An arginine beside the amino terminus stands out at this site, projecting from a short strand that lies next to a largely helical surface. The target is a LAGLIDADG homing endonuclease domain-containing protein from Candidatus Micrarchaeota, and the sequence shown may be just one domain of it.

Target: MRIKMTPELAYLIGLWKGRRVPSGIGIRGSGEIREIFLKEIMKTLKIPPEKIQMTDRDVYFYHSAYRTFFEGAEKNQIDVFRKRNRYSSSYVAGMFDSCGGVEGDTPYLARASYKDQMLLELLGFRTRFIKGRLAIMTPREFIVFVKDSMKHSEVKKALMRSGNERDRR

Starting binder: MTKEEAKARVRSILSKYADSEDEEDDEEAERQIRSVLSEYGASSEEAISILFKVGGAMADEGFPLYFVLIN

Modelled complex:
Amino acid sequence: MRIKMTPELAYLIGLWKGRRVPSGIGIRGSGEIREIFLKEIMKTLKIPPEKIQMTDRDVYFYHSAYRTFFEGAEKNQIDVFRKRNRYSSSYVAGMFDSCGGVEGDTPYLARASYKDQMLLELLGFRTRFIKGRLAIMTPREFIVFVKDSMKHSEVKKALMRSGNERDRR
Amino acid sequence: MTKEEAKARVRSILSKYADSEDEEDDEEAERQIRSVLSEYGASSEEAISILFKVGGAMADEGFPLYFVLIN
């Protein structure tokens, strides 16, 4: 089977990576993040609702080919997403929607790895680990890169607000 | 066959079928890539890594970003 990486699929992989669960392909989450994941797997992957498993905390489905693809893309993210384009902006937007936040005027990724830091640095963003979070030290450039691909309304609002506060200084 | 020769052969196969949406071409590309990776002796994990490294490098050069999965 041949799977084509689309911007939509790149976003979904990023979203999954930030909150993945051990069973099948899924995320831990409730509220808006769960709704986004459900919509994307049904729309982008054509997963029928009857094949989707839900618990109090987790939503997931089983698919061996997609599992191989998701795990492969994440493991090789430097090779796949190092250039600025719609694929990398979508992948990073998915990661930020799933495990991103803002402290003060500084965006961050929670539970990010050194590999995540390397990816962001190759994409042109300065970063630093602060208190176990990967802080993005170039927030205005980062906002421009991800804003059009983000889907999580509350996370996006927080990120956009941080850019406005910098402007007011 | 070396790892670099395997990557080059995989790249050649992927570029040959890059613009095709034909299901028969997808199946043929998969067969040829499986043959190359088997001849090289790749483990399942190494085969996946080769596919993403080659696909990523091809995308950097302007090819559409896509992959062939081998079960």
């Amino acid at each position: 089977m041949r799977i084509k990486m689309t911007p939509e699929l790149a976003y979904l992989i990023g979203l999954w990576k930030g909150r993945r669960v051990p069973s099948g392909i899924g995320i831990r989450g409730s509220g808006e993040i769960r709704e986004i994941f459900l919509k994307e797997i049904m729309k982008t992957l054509k997963i029928p609702p009857e094949k989707i498993q839900m618990t109090d905390r987790d939503v997931y489905f089983y698919h061996s080919a997609y599992r191989t693809f998701f795990e492969g893309a994440e493991k090789n993210q430097i090779d796949v997403f190092r250039k600025r384009n719609r694929y990398s902006s979508s992948y990073v937007a998915g990661m930020f929607d799933s495990c991103g936040g803002v402290e003060g005027d500084t965006p961050y990724l929670a539970r990010a790895s050194y590999k995540d830091q390397m990816l962001l640095e190759l994409l042109g963003f300065r970063t630093r680990f602060i208190k176990g979070r990967l802080a993005i030290m170039t927030p205005r450039e980062f906002i421009v890169f991800v804003k059009d691909s983000m889907k999580h309304s509350e996370v996006k609002k927080a990120l956009m607000r941080s850019g406005n506060e910098r402007d007011r200084r | 066959m070396t790892k670099e020769e395997a990557k080059a052969r995989v790249r050649s196969i992927l570029s040959k079928y890059a613009d095709s949406e034909d299901e028969e071409d997808d199946e043929e590309a998969e067969r040829q890539i499986r043959s190359v990776l088997s001849e090289y002796g790749a483990s399942s994990e190494e085969a996946i890594s080769i596919l993403f490294k080659v696909g990523g490098a091809m995308a950097d050069e302007g090819f559409p970003l896509y992959f062939v999965l081998i079960n």

The binder, a 71-residue minibinder, pairs its own strand with the target's and lays its third helix against the helical surface. All structures and effects here come from computation, not from experiment. Each candidate makes one or more replacements in the parent sequence, the best binder up to that point, and is compared with it.

## Candidate 1

What does F52→Q do to the binder? It is predicted to be very harmful. In the parent sequence, this third-helix phenylalanine rests against the target's F69, G72, A73, N76 and V80. With glutamine, the binder cannot be placed reliably. A polar amide is probably a poor fit for this mostly nonpolar patch.

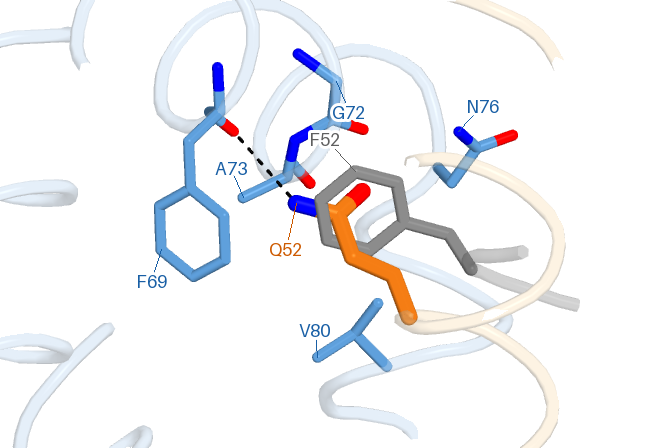
F52→Q is shown near F69, G72, A73, N76 and V80, with the old side chain gray, the new one orange and target residues blue. Here and below, any dashes link polar atoms that lie close in one sampled model; only those that persist from model to model count as bonds in the text.

## Candidate 2

How do D60→Y, L65→V and V68→E fare together? The prediction is that they are very harmful. The binder's helical D60 forms a salt bridge with the target's R82, its loop residue L65 touches the target's M5 and Y87, and its strand residue V68 lies against the target's R2. The candidate has no dependable binding position. Losing a charge pair or shortening the loop side chain could matter, but neither is isolated.

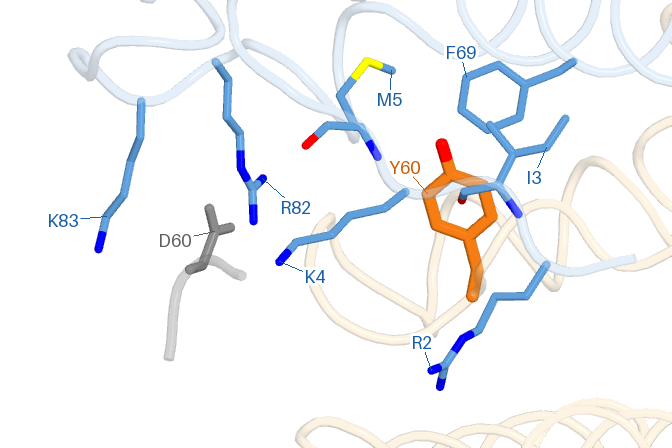
D60→Y, with the candidate laid onto the earlier design's pose, is shown near the target's M5, R82 and K83.

## Candidate 3

What follows from K53→T, F67→M and V68→K? This set is predicted to be severely harmful. In the third helix, K53 pairs with the target's D79, while the strand's F67 contacts the target's M5, F69 and V80. The new complex is too uncertain to read. A lysine at binder position 68 might repel the target's R2, though any of the replacements could be responsible.

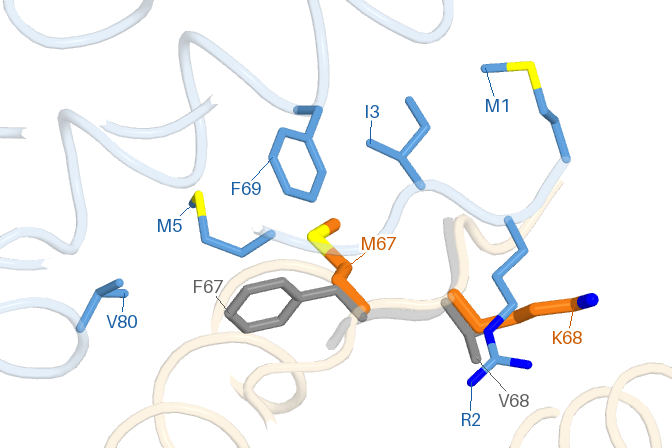
F67→M and V68→K are shown with the target's R2, I3, M5, F69 and V80.

## Candidate 4

What is the effect of K53→N alone? It is predicted to be harmless, and the parent sequence stays. The salt bridge to the target's D79 gives way to a hydrogen bond and close contact with the same residue. A neutral polar partner apparently serves about as well as a charged one.

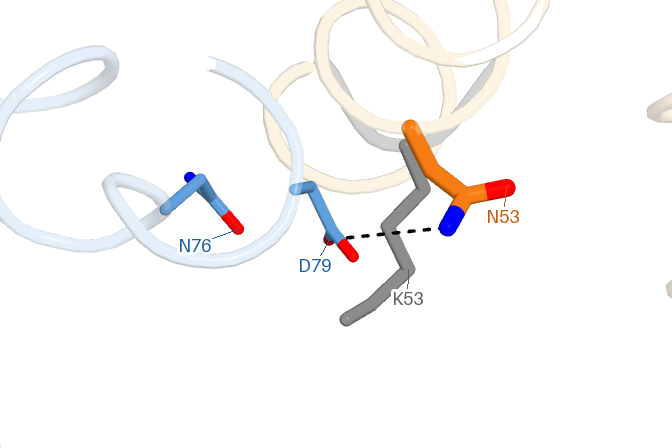
K53→N is shown beside the target's N76 and D79.

## Candidate 5

How does the binder respond to F52→I? The replacement is predicted to be very harmful. Where phenylalanine covers the target's helix around G72 and A73, isoleucine yields no trustworthy arrangement. Being nonpolar is evidently not enough. Isoleucine branches right next to the backbone, which may give it the wrong shape for this patch.

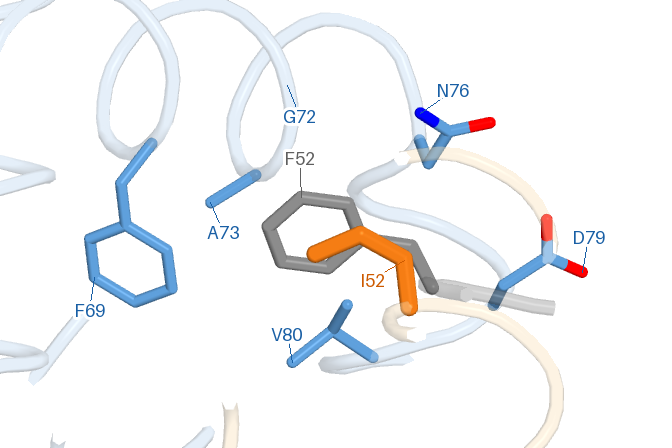
F52→I is shown among the target's F69, G72, A73, N76, D79 and V80.

## Candidate 6

What happens with Y17→D, K53→I and Y66→R? Together they are predicted to be strongly harmful. The backbone of Y17, in the binder's first helix, hydrogen-bonds to the target's R2, K53 pairs with the target's D79, and Y66 on the binder's strand lies against the target's R2 and K4. No reliable complex emerges. Arginine between two positive side chains is a plausible liability, but its share of the loss is unknown.

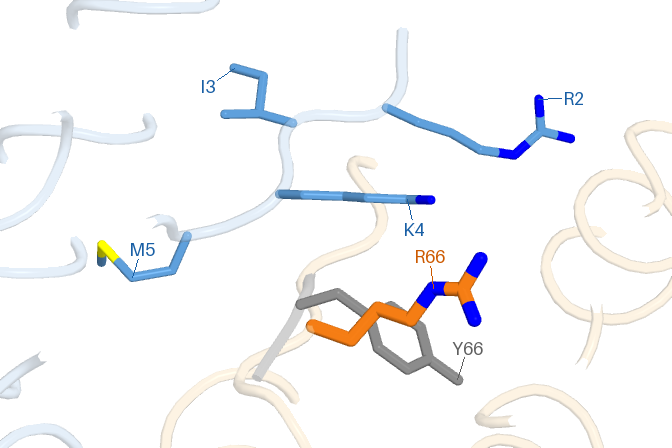
Y66→R is shown with the target's R2, I3, K4 and M5.

## Candidate 7

Where does F52→Y leave the design? It is predicted to be harmful, though less so than glutamine or isoleucine. The ring that meets the target's F69 and V80 gains only a hydroxyl, yet the binder's placement becomes uncertain. The patch may lack room or a hydrogen-bond partner for that group.

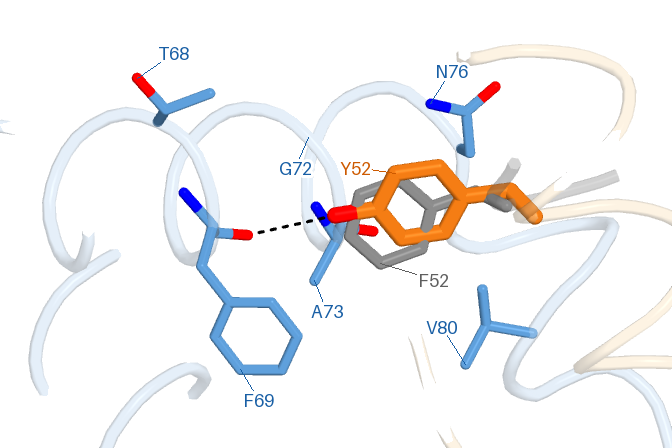
F52→Y is shown near the target's T68, F69, G72, A73, N76 and V80.

## Candidate 8

What do D26→Q, D60→E and L65→F do in combination? They are predicted to be very helpful, and this candidate becomes the parent sequence. In the second helix, Q26 trades a salt bridge with the target's R2 for a hydrogen bond. E60 keeps the salt bridge to the target's R82 and the contact with K83, but loses a backbone hydrogen bond to the latter. F65 stays paired with the target's M5 and touches V80 in place of Y87.

The binder's strand contacts shift too: F67 leaves the target's M5, and L69 exchanges the target's I3 and F69 for T68. The new ring at 65 may fill nonpolar space better, but the gain can be credited only to the whole set.

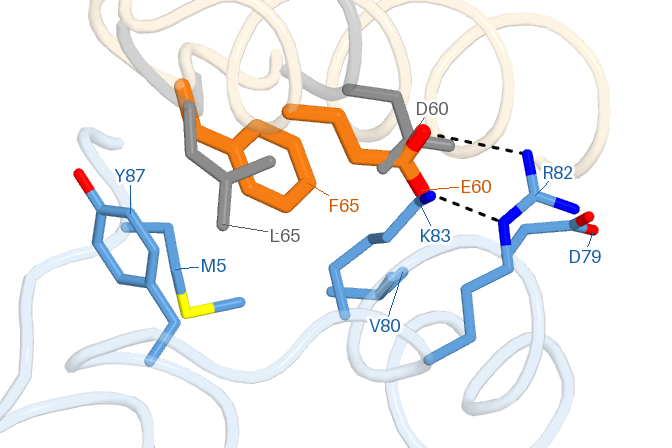
L65→F and D60→E are shown with the target's M5, V80, R82, K83 and Y87.

## Candidate 9

What comes of Y66→F? The change is predicted to be harmless, with no gain to carry forward. Either ring lies against the target's R2 and K4 from the binder's strand, which suggests that the hydroxyl contributes little.

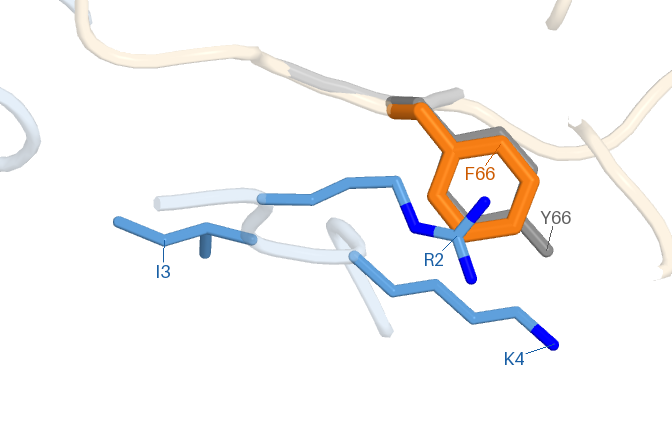
Y66→F is shown beside the target's R2, I3 and K4.

## Candidate 10

How does I48→L compare with the parent sequence? It is predicted to be harmful. Both side chains reach from the binder's third helix to the target's T68, so the contacts do not explain the loss. A finer difference in shape may be involved.

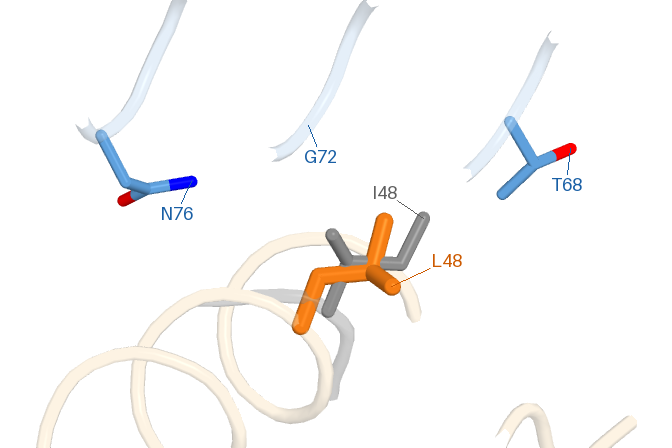
I48→L is shown near the target's T68, G72 and N76.

## Candidate 11

What does L69→I do in the binder's strand? It is predicted to be harmless, and it is not kept. Isoleucine preserves the backbone hydrogen bond to the target's M1 and the contacts with A65 and T68, and adds packing against M1 and I3. Touching more residues does not in itself improve the prediction.

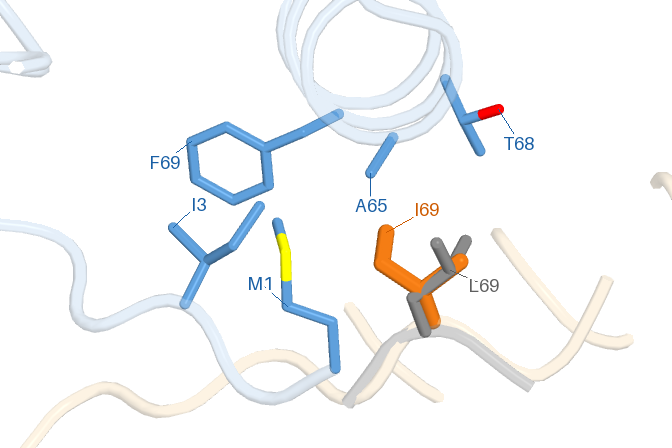
L69→I is shown among the target's M1, I3, A65, T68 and F69.

## Candidate 12

What is the result of F67→V? It is predicted to be helpful and enters the parent sequence. Valine retains both the backbone hydrogen bond to the target's I3 and the contact with the target's F69. Nearby, the binder's F65 reaches the target's Y87 and its L69 regains the target's I3 and F69, while its F52 loses the target's N76. Valine suits strands, and its smaller size may let the neighbors settle now that position 65 carries a ring.

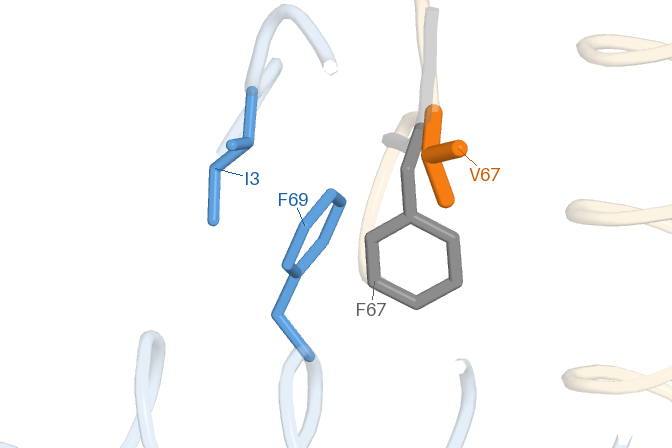
F67→V is shown beside the target's I3 and F69.

## Candidate 13

How does L69→I fare in this parent sequence? Here it is predicted to be helpful, and it is carried forward. I69 keeps the backbone bond to the target's M1 and the contacts with A65, T68 and F69, but gives up I3. The binder's I48 also gains the target's G72. Since the same replacement is neutral alongside F67, its benefit appears to depend on valine at 67, perhaps because the two strand residues fit the surface jointly.

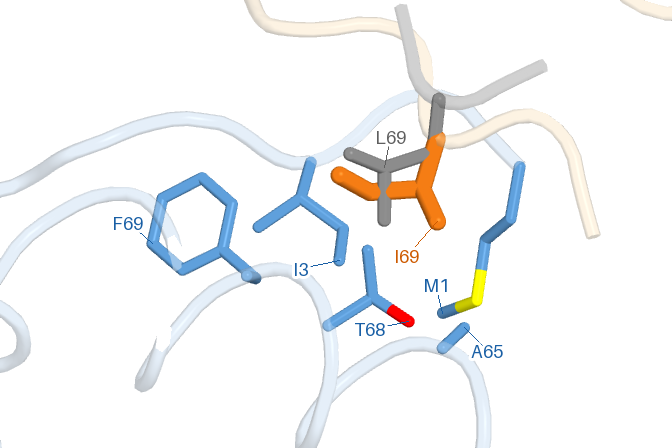
L69→I is shown with the target's M1, I3, A65, T68 and F69.

## Candidate 14

What do K53→A, G55→A and V68→I bring about? The trio is predicted to be harmful. Alanine at 53 loses the salt bridge and almost all contact with the target's D79. Position 55, in the same binder helix, has no consistent target contact before or after, and I68 meets the target's R2 as valine does. Leaving D79 without a polar partner is a plausible cause, although the other replacements cannot be excluded.

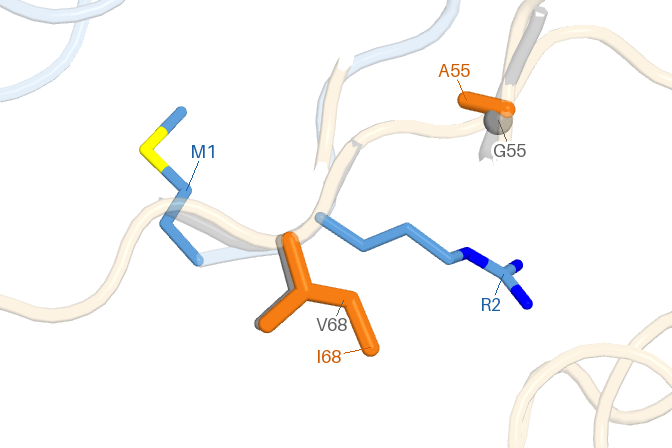
V68→I and G55→A are shown with the target's M1 and R2.

## Candidate 15

How do Q26→D, I48→L and V68→I turn out? In combination they are predicted to be harmful. D26 restores a salt bridge to the target's R2, but the binder's loop residue E21 loses its own. L48 still touches the target's T68 and G72, and I68 still touches R2. I48→L is a reasonable suspect, given its earlier result alone, but this candidate does not separate the effects.

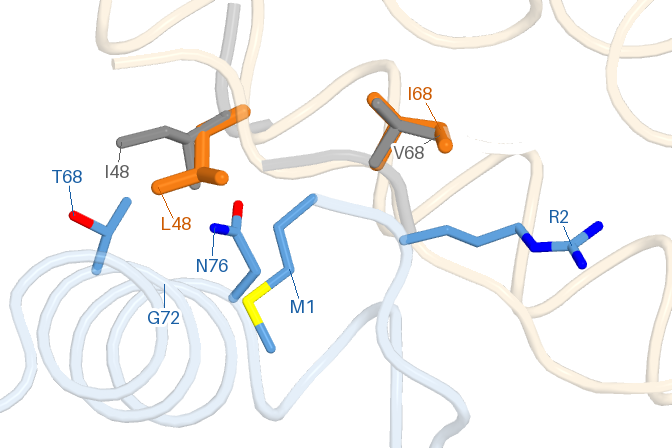
I48→L and V68→I are shown with the target's M1, R2, T68, G72 and N76.

## Candidate 16

What does F52→L do? It is predicted to be harmless, leaving the parent sequence in place. Leucine keeps the target's G72 and V80 but loses F69 and A73, while the binder's I69 picks up the target's I3. A ring is therefore not essential in this background. Unlike isoleucine, leucine branches away from the backbone, as phenylalanine does, though the other replacements at 52 are made in the starting binder.

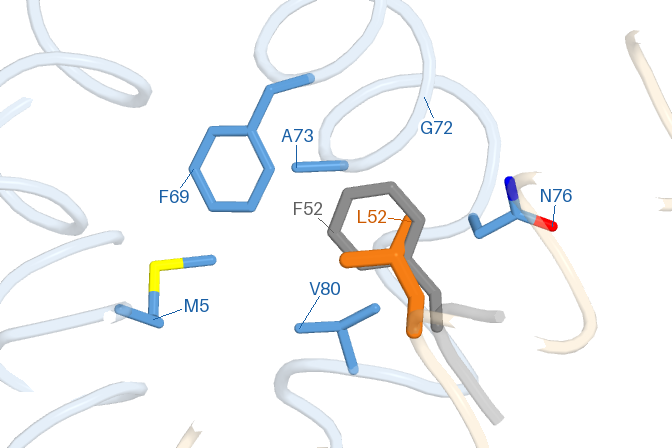
F52→L is shown among the target's M5, F69, G72, A73, N76 and V80.

## What the predictions favor

The best design overall is candidate 13, which carries D26→Q, D60→E, L65→F, F67→V and L69→I. Its modelled interface is confident and far better than that of the starting binder.

Final binder: MTKEEAKARVRSILSKYADSEDEEDQEEAERQIRSVLSEYGASSEEAISILFKVGGAMAEEGFPFYVVIIN

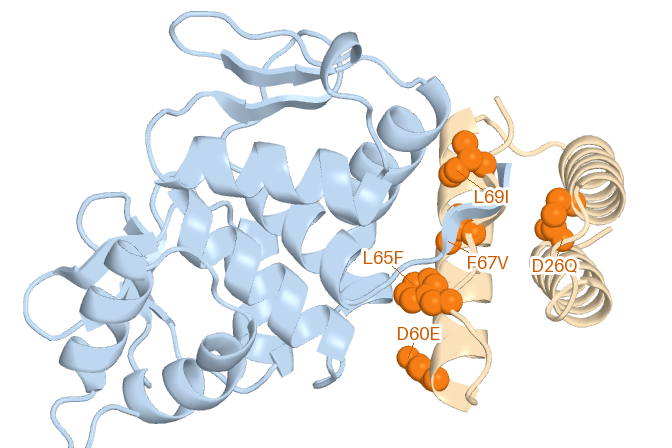
The whole final complex is shown with the target pale blue, the binder pale orange and the side chains that differ from the start as orange spheres.

The predictions favor a binder whose positions 65, 67 and 69 pair through the backbone with the target's M5, I3 and M1. Their side chains work best as a nonpolar set, here phenylalanine, valine and isoleucine, covering the target's M5, A65, T68, F69, V80 and Y87. Either tyrosine or phenylalanine serves at binder position 66, against the target's R2 and K4.

On the binder's third helix, position 52 favors phenylalanine over the target's G72 and V80, with leucine acceptable in the final background. Position 48 prefers isoleucine against the target's T68. Polar residues complete the interface: lysine or asparagine at 53 for the target's D79, glutamate at 60 near R82 and K83, and the binder's E21 and Q26 around R2.

The replacements to avoid are glutamine, isoleucine or tyrosine at 52 and leucine at 48. Charged residues at 66 or 68, isoleucine at 68 and loss of the partner for the target's D79 also warrant caution, although they are predicted to be harmful only in combination with other replacements and are never tested alone.